# Mutating a helical minibinder against a bacterial DUF1653 protein

The target is a bacterial protein containing DUF1653, a domain of unknown function, and the sequence used may represent only one domain of it.

Target sequence: MSDDNTASTADGESFGVEPGTYRHFKGARYEVIGVGRHSETEEPYVFYQTTTTPPTSWVRPLVMFVEPVSRDGYEGPRFARVEDAAD

The site spans strands, loops and a short helical stretch, with acidic side chains lying beside nonpolar ones. A 90-residue minibinder meets it mainly through its own second and third helices.

Starting binder sequence: SKKELEEVKKAMKSGKLSAAAKLRLVLKLYWKLKREGIVPKKEAQKLEYRAYSIFKEYSESKSKRKKARAERALDKVLEKIIKAMEKALQ

The predicted pose of the binder on its target:
């Protein structure tokens, strides 16, 4: 099968939101599955899930996922990547 | 359309929009005009990526000075996008 498109999903298509574990500013952890574009509007959306069993699946516009929050003494992005998804 | 662009320009000048709201508002129209073939696809993609990159830096900046600089840089890119739409609609 052709693999012409393997390289085309690189750099700009995730807009800096990589799959992995993220922490919401309120403390809850989520798993980011990926980034896709809304097929009609082209707006990038983040697809992510709770870490509960069973998980709840969510989508959110990418801007609203990474936007800054200033609440309850916290200053930073709404979701921040947790580096240690290490096994 | 020209009317939609004037609405966007008015909202941007109001001073009432967060950086997130400004970015979404401008890009929503830009994507529409790209789909309609009014703005060139390649150029639109380049400006969009730059806008998102700056916005991410804005959101992650902990220094007020760096955050203000990033917001000004974002406004400049959004103005470039507005001007590109203006030119395409003339």
């Amino acid at each position: 099968m052709s693999d012409d498109n393997t390289a085309s999903t690189a750099d700009g298509e995730s807009f800096g939101v990589e799959p992995g574990t993220y922490r919401h500013f309120k403390g809850a952890r989520y798993e980011v599955i990926g980034v896709g574009r809304h097929s009609e509007t082209e707006e990038p959306y983040v697809f992510y899930q709770t870490t509960t069993t069973p998980p709840t699946s969510w989508v959110r516009p990418l801007v609203m996922f990474v936007e800054p929050v200033s609440r309850d003494g916290y200053e930073g992005p709404r979701f921040a990547r947790v580096e240690d998804a290490a096994d | 359309s020209k009317k939609e662009l004037e609405e966007v320009k008015k909202a941007m000048k109001s001073g009432k929009l967060s950086a997130a709201a400004k970015l979404r508002l401008v890009l929503k129209l830009y994507w529409k005009l790209k789909r309609e073939g009014i703005v060139p696809k390649k150029e639109a993609q380049k400006l969009e990526y730059r806008a998102y990159s700056i916005f991410k830096e804005y959101s992650e900046s902990k220094s007020k000075r760096k955050k203000a600089r990033a917001e000004r840089a974002l406004d400049k890119v959004l103005e470039k996008i507005i001007k590109a739409m203006e030119k395409a609609l003339q």

All structures and binding outcomes described here are computed, and none is a laboratory measurement. Each design is made from, and compared with, the running best, which is initially the starting binder.

## 1. Glu48Ile/Ser59Ala

In the binder's third helix, Glu48 forms a salt bridge with target Arg37, while Ser59 hydrogen-bonds to the backbone of target Val66 and rests against Glu67 and Pro68. The design is predicted to bind far worse. It has no reliable placement on the target. Neither new side chain can make the polar bond it replaces, so either loss could be responsible.

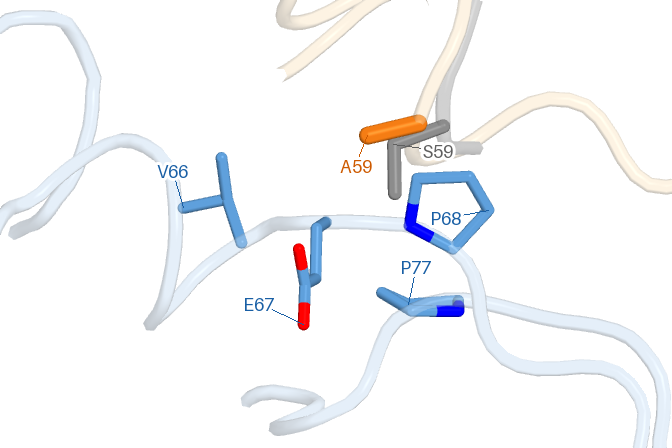
Ser59Ala overlaid on the earlier pose near target Val66, Glu67 and Pro68, with the old side chain gray, the new one orange and target residues blue. Each close-up shows one of several predicted models, with close polar atoms joined by dashes; the text follows the consensus of the predictions, so the two can differ.

## 2. Arg35Tyr

Arg35, in the binder's second helix, hydrogen-bonds to the backbone of target Glu40 and Thr41 and lies against Glu42. With tyrosine here, predicted binding is far worse, and the complex becomes uncertain. A neutral, rigid ring probably cannot replace a flexible, positive hydrogen-bond donor at this acidic loop.

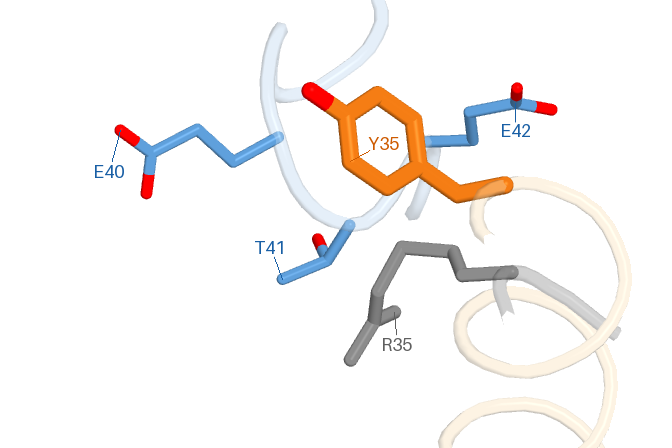
Arg35Tyr beside target Glu40, Thr41 and Glu42.

## 3. Arg35Trp/Gln45Glu/Glu48Ile/Lys67Ala

Binder Arg35 and Glu48 hold the target's acidic loop and Arg37, respectively, whereas Gln45 only grazes target Glu13 and Lys67 grazes target Pro68. This combination is predicted to bind far worse. No dependable pose emerges. Losing the polar bonds at 35 and 48 is a plausible cause, although the mutations cannot be judged separately.

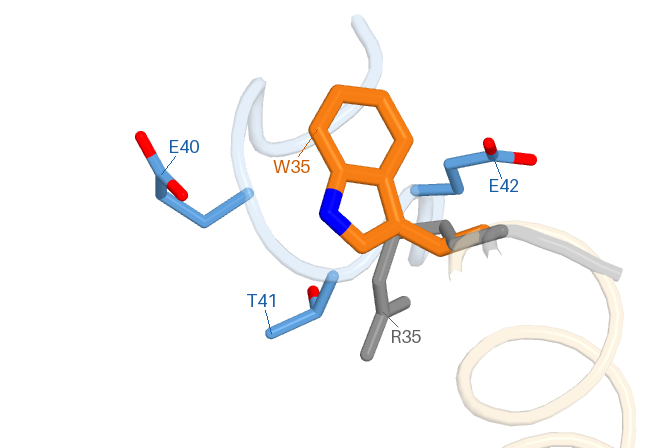
Arg35Trp overlaid on the earlier pose near target Glu40, Thr41 and Glu42.

## 4. Arg24Lys/Glu48Ala/Tyr49Leu

Binder Arg24 pairs with target Glu43 and lies across Pro61, Val63 and Met64. Binder Glu48 pairs with target Arg37, and Tyr49 hydrogen-bonds to target Glu13 while touching Phe15. The prediction is for far worse binding, without a settled pose. Lysine preserves the charge at 24, but alanine and leucine give up polar bonds, and any of the three may contribute.

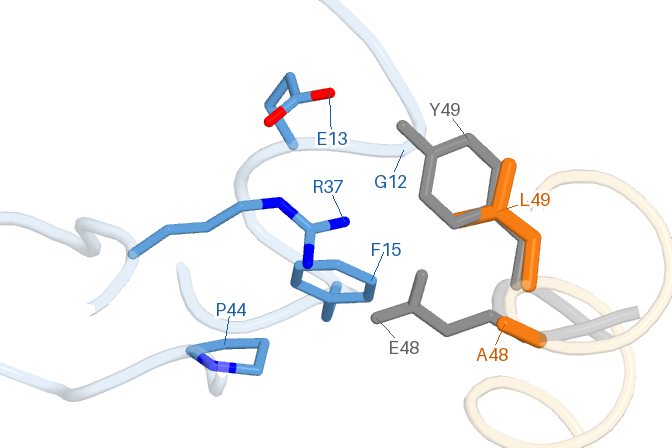
Tyr49Leu and Glu48Ala overlaid on the earlier pose near target Glu13, Phe15 and Arg37.

## 5. Arg35Glu/Tyr58Phe

These mutations reverse the charge of binder Arg35, at the target's acidic loop, and remove the hydroxyl of Tyr58, which leans on target Pro68. Again the design is predicted to bind far worse, and its position is unresolved. Repulsion from target Glu40 and Glu42 seems the likelier cause, since phenylalanine retains the ring.

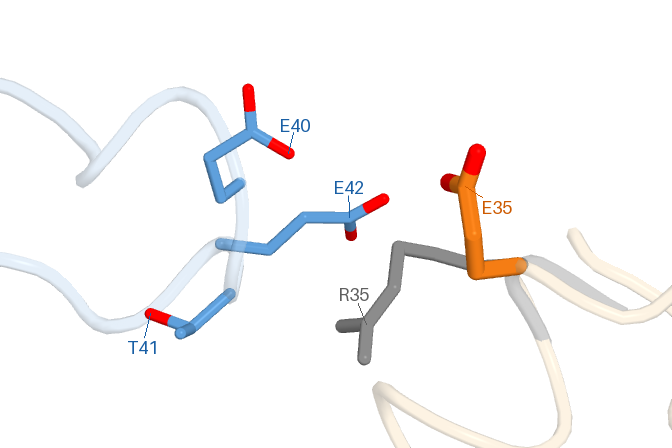
Arg35Glu overlaid on the earlier pose near target Glu40, Thr41 and Glu42.

## 6. Glu48Thr

Binder Glu48, the partner of target Arg37, now changes alone. Threonine is predicted to bind far worse, leaving no trustworthy pose. It is short and uncharged, which suggests that the salt bridge matters. That loss could also account for designs 1, 3 and 4.

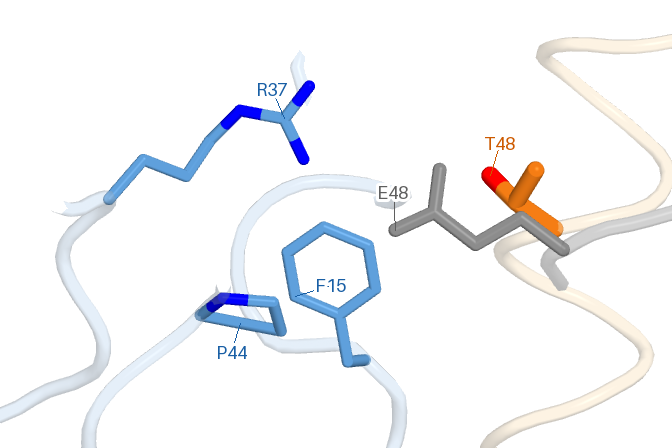
Glu48Thr near target Phe15, Arg37 and Pro44.

## 7. Trp31Arg/Gln45Arg/Tyr49Arg

Binder Trp31 covers target Glu42, Glu43 and Pro44. Gln45 brushes target Glu13, and Tyr49 bonds to that glutamate and touches Phe15. The design is predicted to bind better and becomes the running best.

Arg31 stays against target Glu42 and Glu43 and hydrogen-bonds to the Thr41 backbone. Arg45 has no persistent contact, and Arg49 only skims target Glu13. Added positive charge may suit this acidic surface, but no single arginine can be credited.

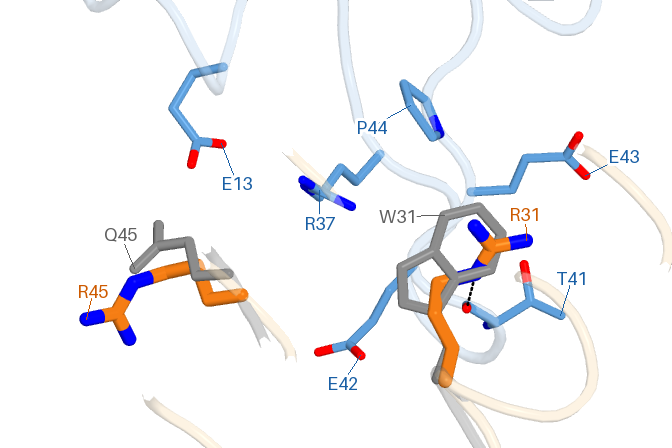
Trp31Arg and Gln45Arg near target Glu13, Arg37 and Thr41 through Pro44.

## 8. Leu47Ala/Lys56Tyr/Glu60Thr/Ala84Lys

Of these binder residues, only Lys56 consistently touches the target, at Phe15 and Gly16. Predicted binding is better, and all four mutations are carried forward.

Tyr56 lies against target Gly16, while the other three remain without steady contacts. Binder Ser59 gains packing on target Val66, and Arg31 loses its backbone bond. A flat ring may fit well over glycine, though its contribution is not isolated.

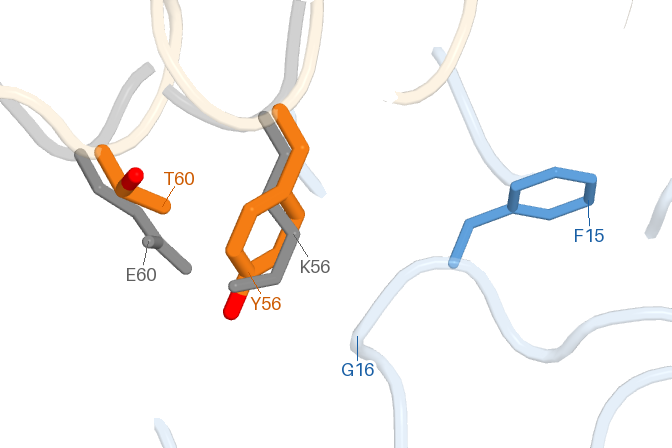
Lys56Tyr and Glu60Thr near target Phe15 and Gly16.

## 9. Arg24His/Arg49Ser

Binder Arg24 joins a salt bridge to target Glu43 with packing on Pro61, Val63 and Met64, while Arg49 lightly touches target Phe15. The pair is predicted to bind far worse.

His24 makes no lasting contact. Binder Ser49 and Ser53 hydrogen-bond to the backbone of target Ser14, but Glu48 now lies near the similarly charged target Glu42. Histidine probably lacks the reach and charge to replace Arg24.

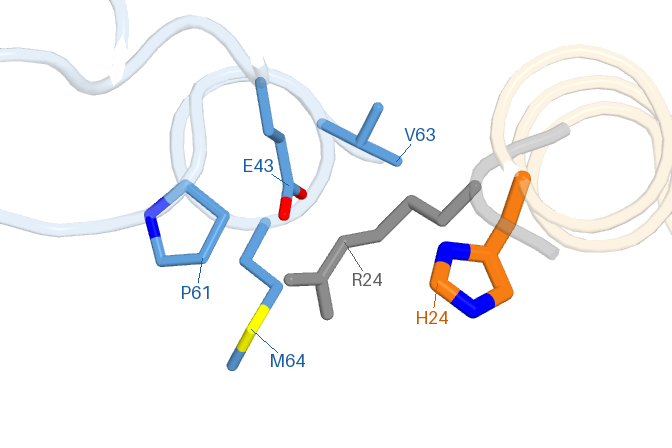
Arg24His near target Glu43, Pro61, Val63 and Met64.

## 10. Arg49Glu

This mutation reverses the charge of binder Arg49, which has only glancing contact with target Phe15. The design is predicted to bind worse. Glu49 sits near target Glu13, and their repulsion apparently outweighs the restored bond from binder Arg31 to the target Thr41 backbone.

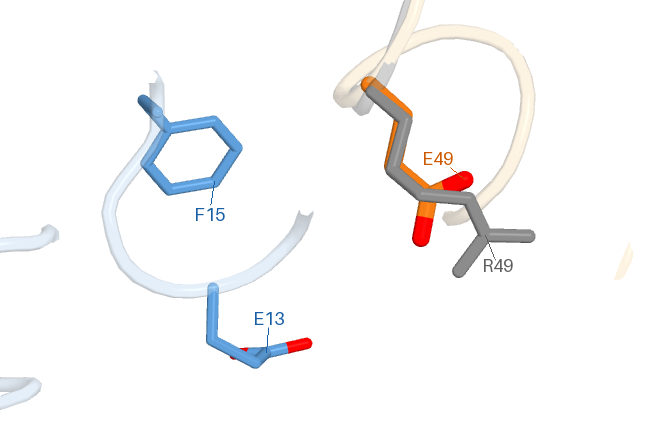
Arg49Glu near target Glu13 and Phe15.

## 11. Arg24Gln/Phe55Asn

Binder Arg24 pairs with target Glu43 and covers the Pro61, Val63 and Met64 patch, while Phe55 packs against target Val63, Val66 and Glu67. Together the mutations are predicted to bind worse.

Gln24 keeps a hydrogen bond to target Glu43 and touches Val63 and Met64, but Asn55 scarcely reaches the valines. The lost charge and reduced nonpolar cover may both matter.

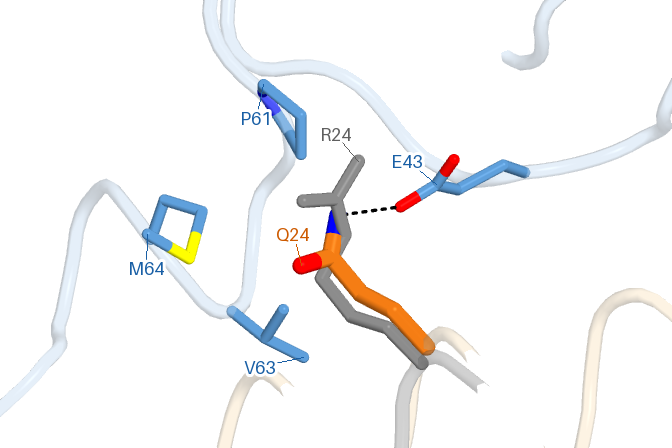
Arg24Gln near target Glu43, Pro61, Val63 and Met64.

## 12. Ala20Trp/Arg24Leu/Arg31Ala/Phe55Ile

Binder Ala20 skims target Val63, Met64 and Glu67. Arg24 pairs with target Glu43, Arg31 lies on Glu42 and Glu43, and Phe55 covers the target valines. Far worse binding is predicted, and no credible pose remains. Removing two arginines from the acidic strand is a likely cost, and tryptophan may also crowd the interface.

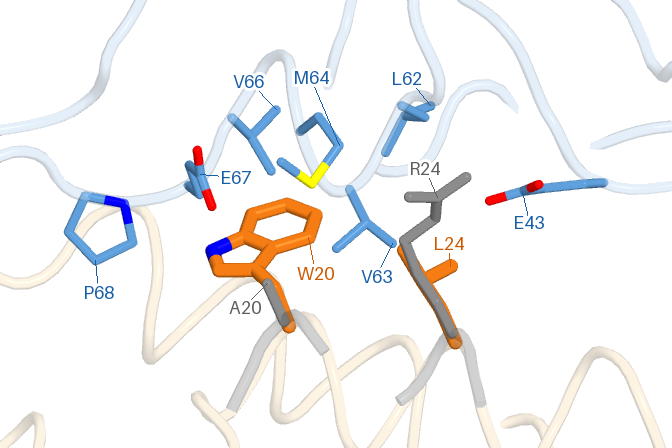
Arg24Leu and Ala20Trp overlaid on the earlier pose near target Glu43, Val63, Met64 and Glu67.

## 13. Ala44Leu

Ala44, in the binder's third helix, has no regular target contact. With leucine, the design is predicted to bind better and becomes the running best.

Leu44 only brushes target Glu42, but binder Lys41 and Arg45 gain salt bridges to target Asp11. Arg45 also approaches target Arg37, and binder Tyr52 and Ser59 lose some packing. The benefit may be indirect, through a small shift of the helix.

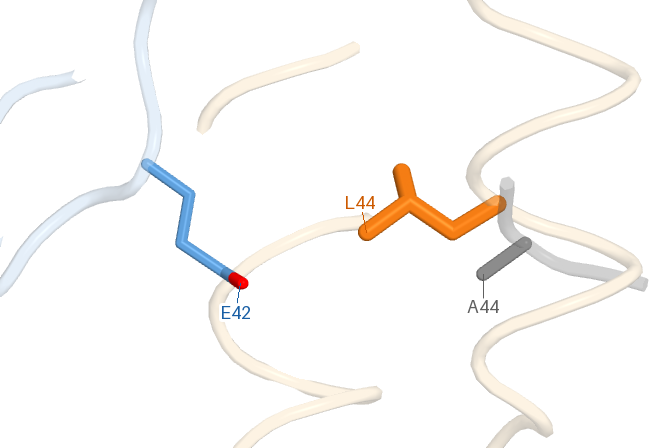
Ala44Leu beside target Glu42.

## 14. Arg31Tyr/Lys41Gln/Tyr56Met

Binder Arg31 rests on target Glu42 and Glu43, close to the positive Arg37. Lys41 pairs with target Asp11, and Tyr56 covers target Gly16. Predicted binding is essentially unchanged, so the running best stands.

Tyr31 keeps the packing without the like-charge approach, Gln41 loses the salt bridge, and Met56 touches target Val66 instead of Gly16. These positions may be tolerant, or gains and losses may cancel.

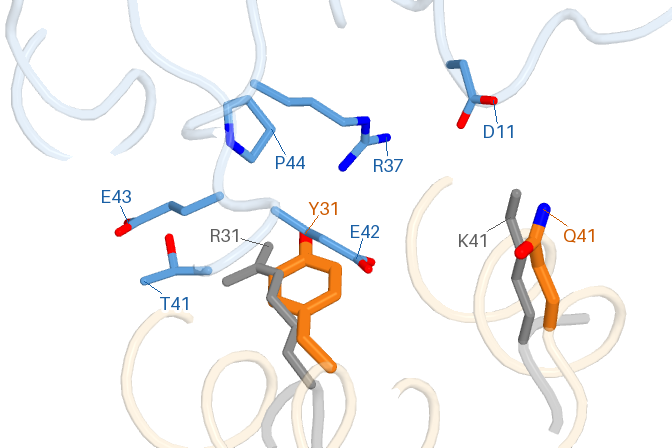
Arg31Tyr and Lys41Gln near target Asp11, Arg37, Glu42 and Glu43.

## 15. Ile54Leu/Lys66Arg

Neither Ile54, in the binder's third helix, nor Lys66, in its fourth, steadily touches the target. The design is predicted to bind better, and both mutations are kept. The new residues also stay off the interface, although binder Ser59 regains packing on target Val66. The contacts do not clearly explain the gain.

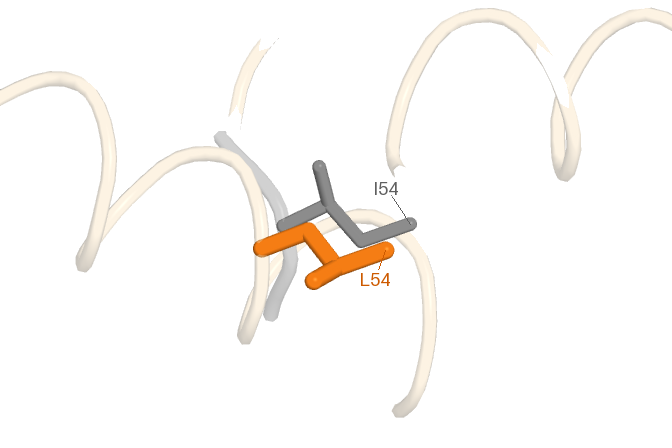
Ile54Leu, with no target residue close enough to be drawn.

## 16. Val39Ile/Ser53Ala/Arg72Lys

Binder Val39, in a loop, and the helical Ser53 and Arg72 all lack persistent target contacts. The design is predicted to bind about equally well and is not adopted. The replacements likewise stay clear, and new packing between binder Arg45 and target Arg37 brings no evident benefit.

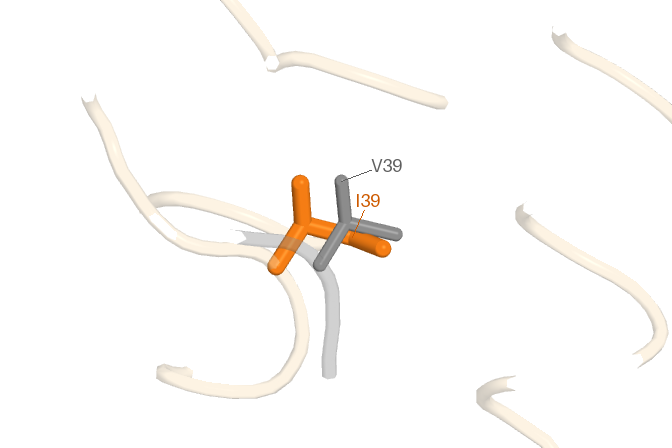
Val39Ile, with no target residue close enough to be drawn.

## What the target favors

The best design overall is design 15, which accumulates the mutations of designs 7, 8, 13 and 15. It has a confidently modelled interface and is predicted to bind far better than the starting binder.

Final binder sequence: SKKELEEVKKAMKSGKLSAAAKLRLVLKLYRKLKREGIVPKKELRKAERRAYSLFYEYSTSKSKRRKARAERALDKVLEKIIKKMEKALQ

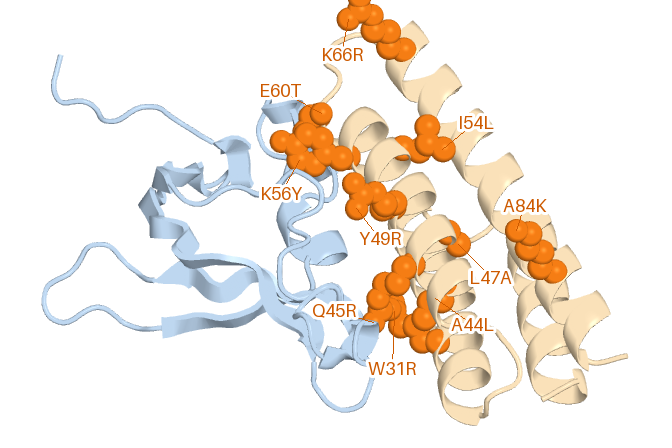
The final complex, with the target pale blue, the binder pale orange and side chains that differ from the start shown as orange spheres.

The predictions favor a binder that matches the target's charges locally. Single mutations support keeping Arg35, which bonds to the target Thr41 backbone, and Glu48, which pairs with target Arg37. Arg24 also appears important for reaching target Glu43 across a nonpolar patch, although it is never mutated alone. In the final model, binder Lys34 and Arg45 pair with target Glu42, and Arg49 with target Glu13.

Large aromatic side chains supply much of the packing. Binder Tyr52 covers target Phe15, Pro44, Leu62 and Val63, Phe55 covers Val63 and Val66, and Tyr58 meets Pro68, though none is tested alone. Binder positions 31 and 56 seem more flexible, and leucine is favored over alanine at 44.

The predictions argue against acidic residues at binder positions 35 and 49, an aromatic ring at 35, a neutral residue at 48 and, less certainly, shorter side chains at 24 or a small polar one at 55.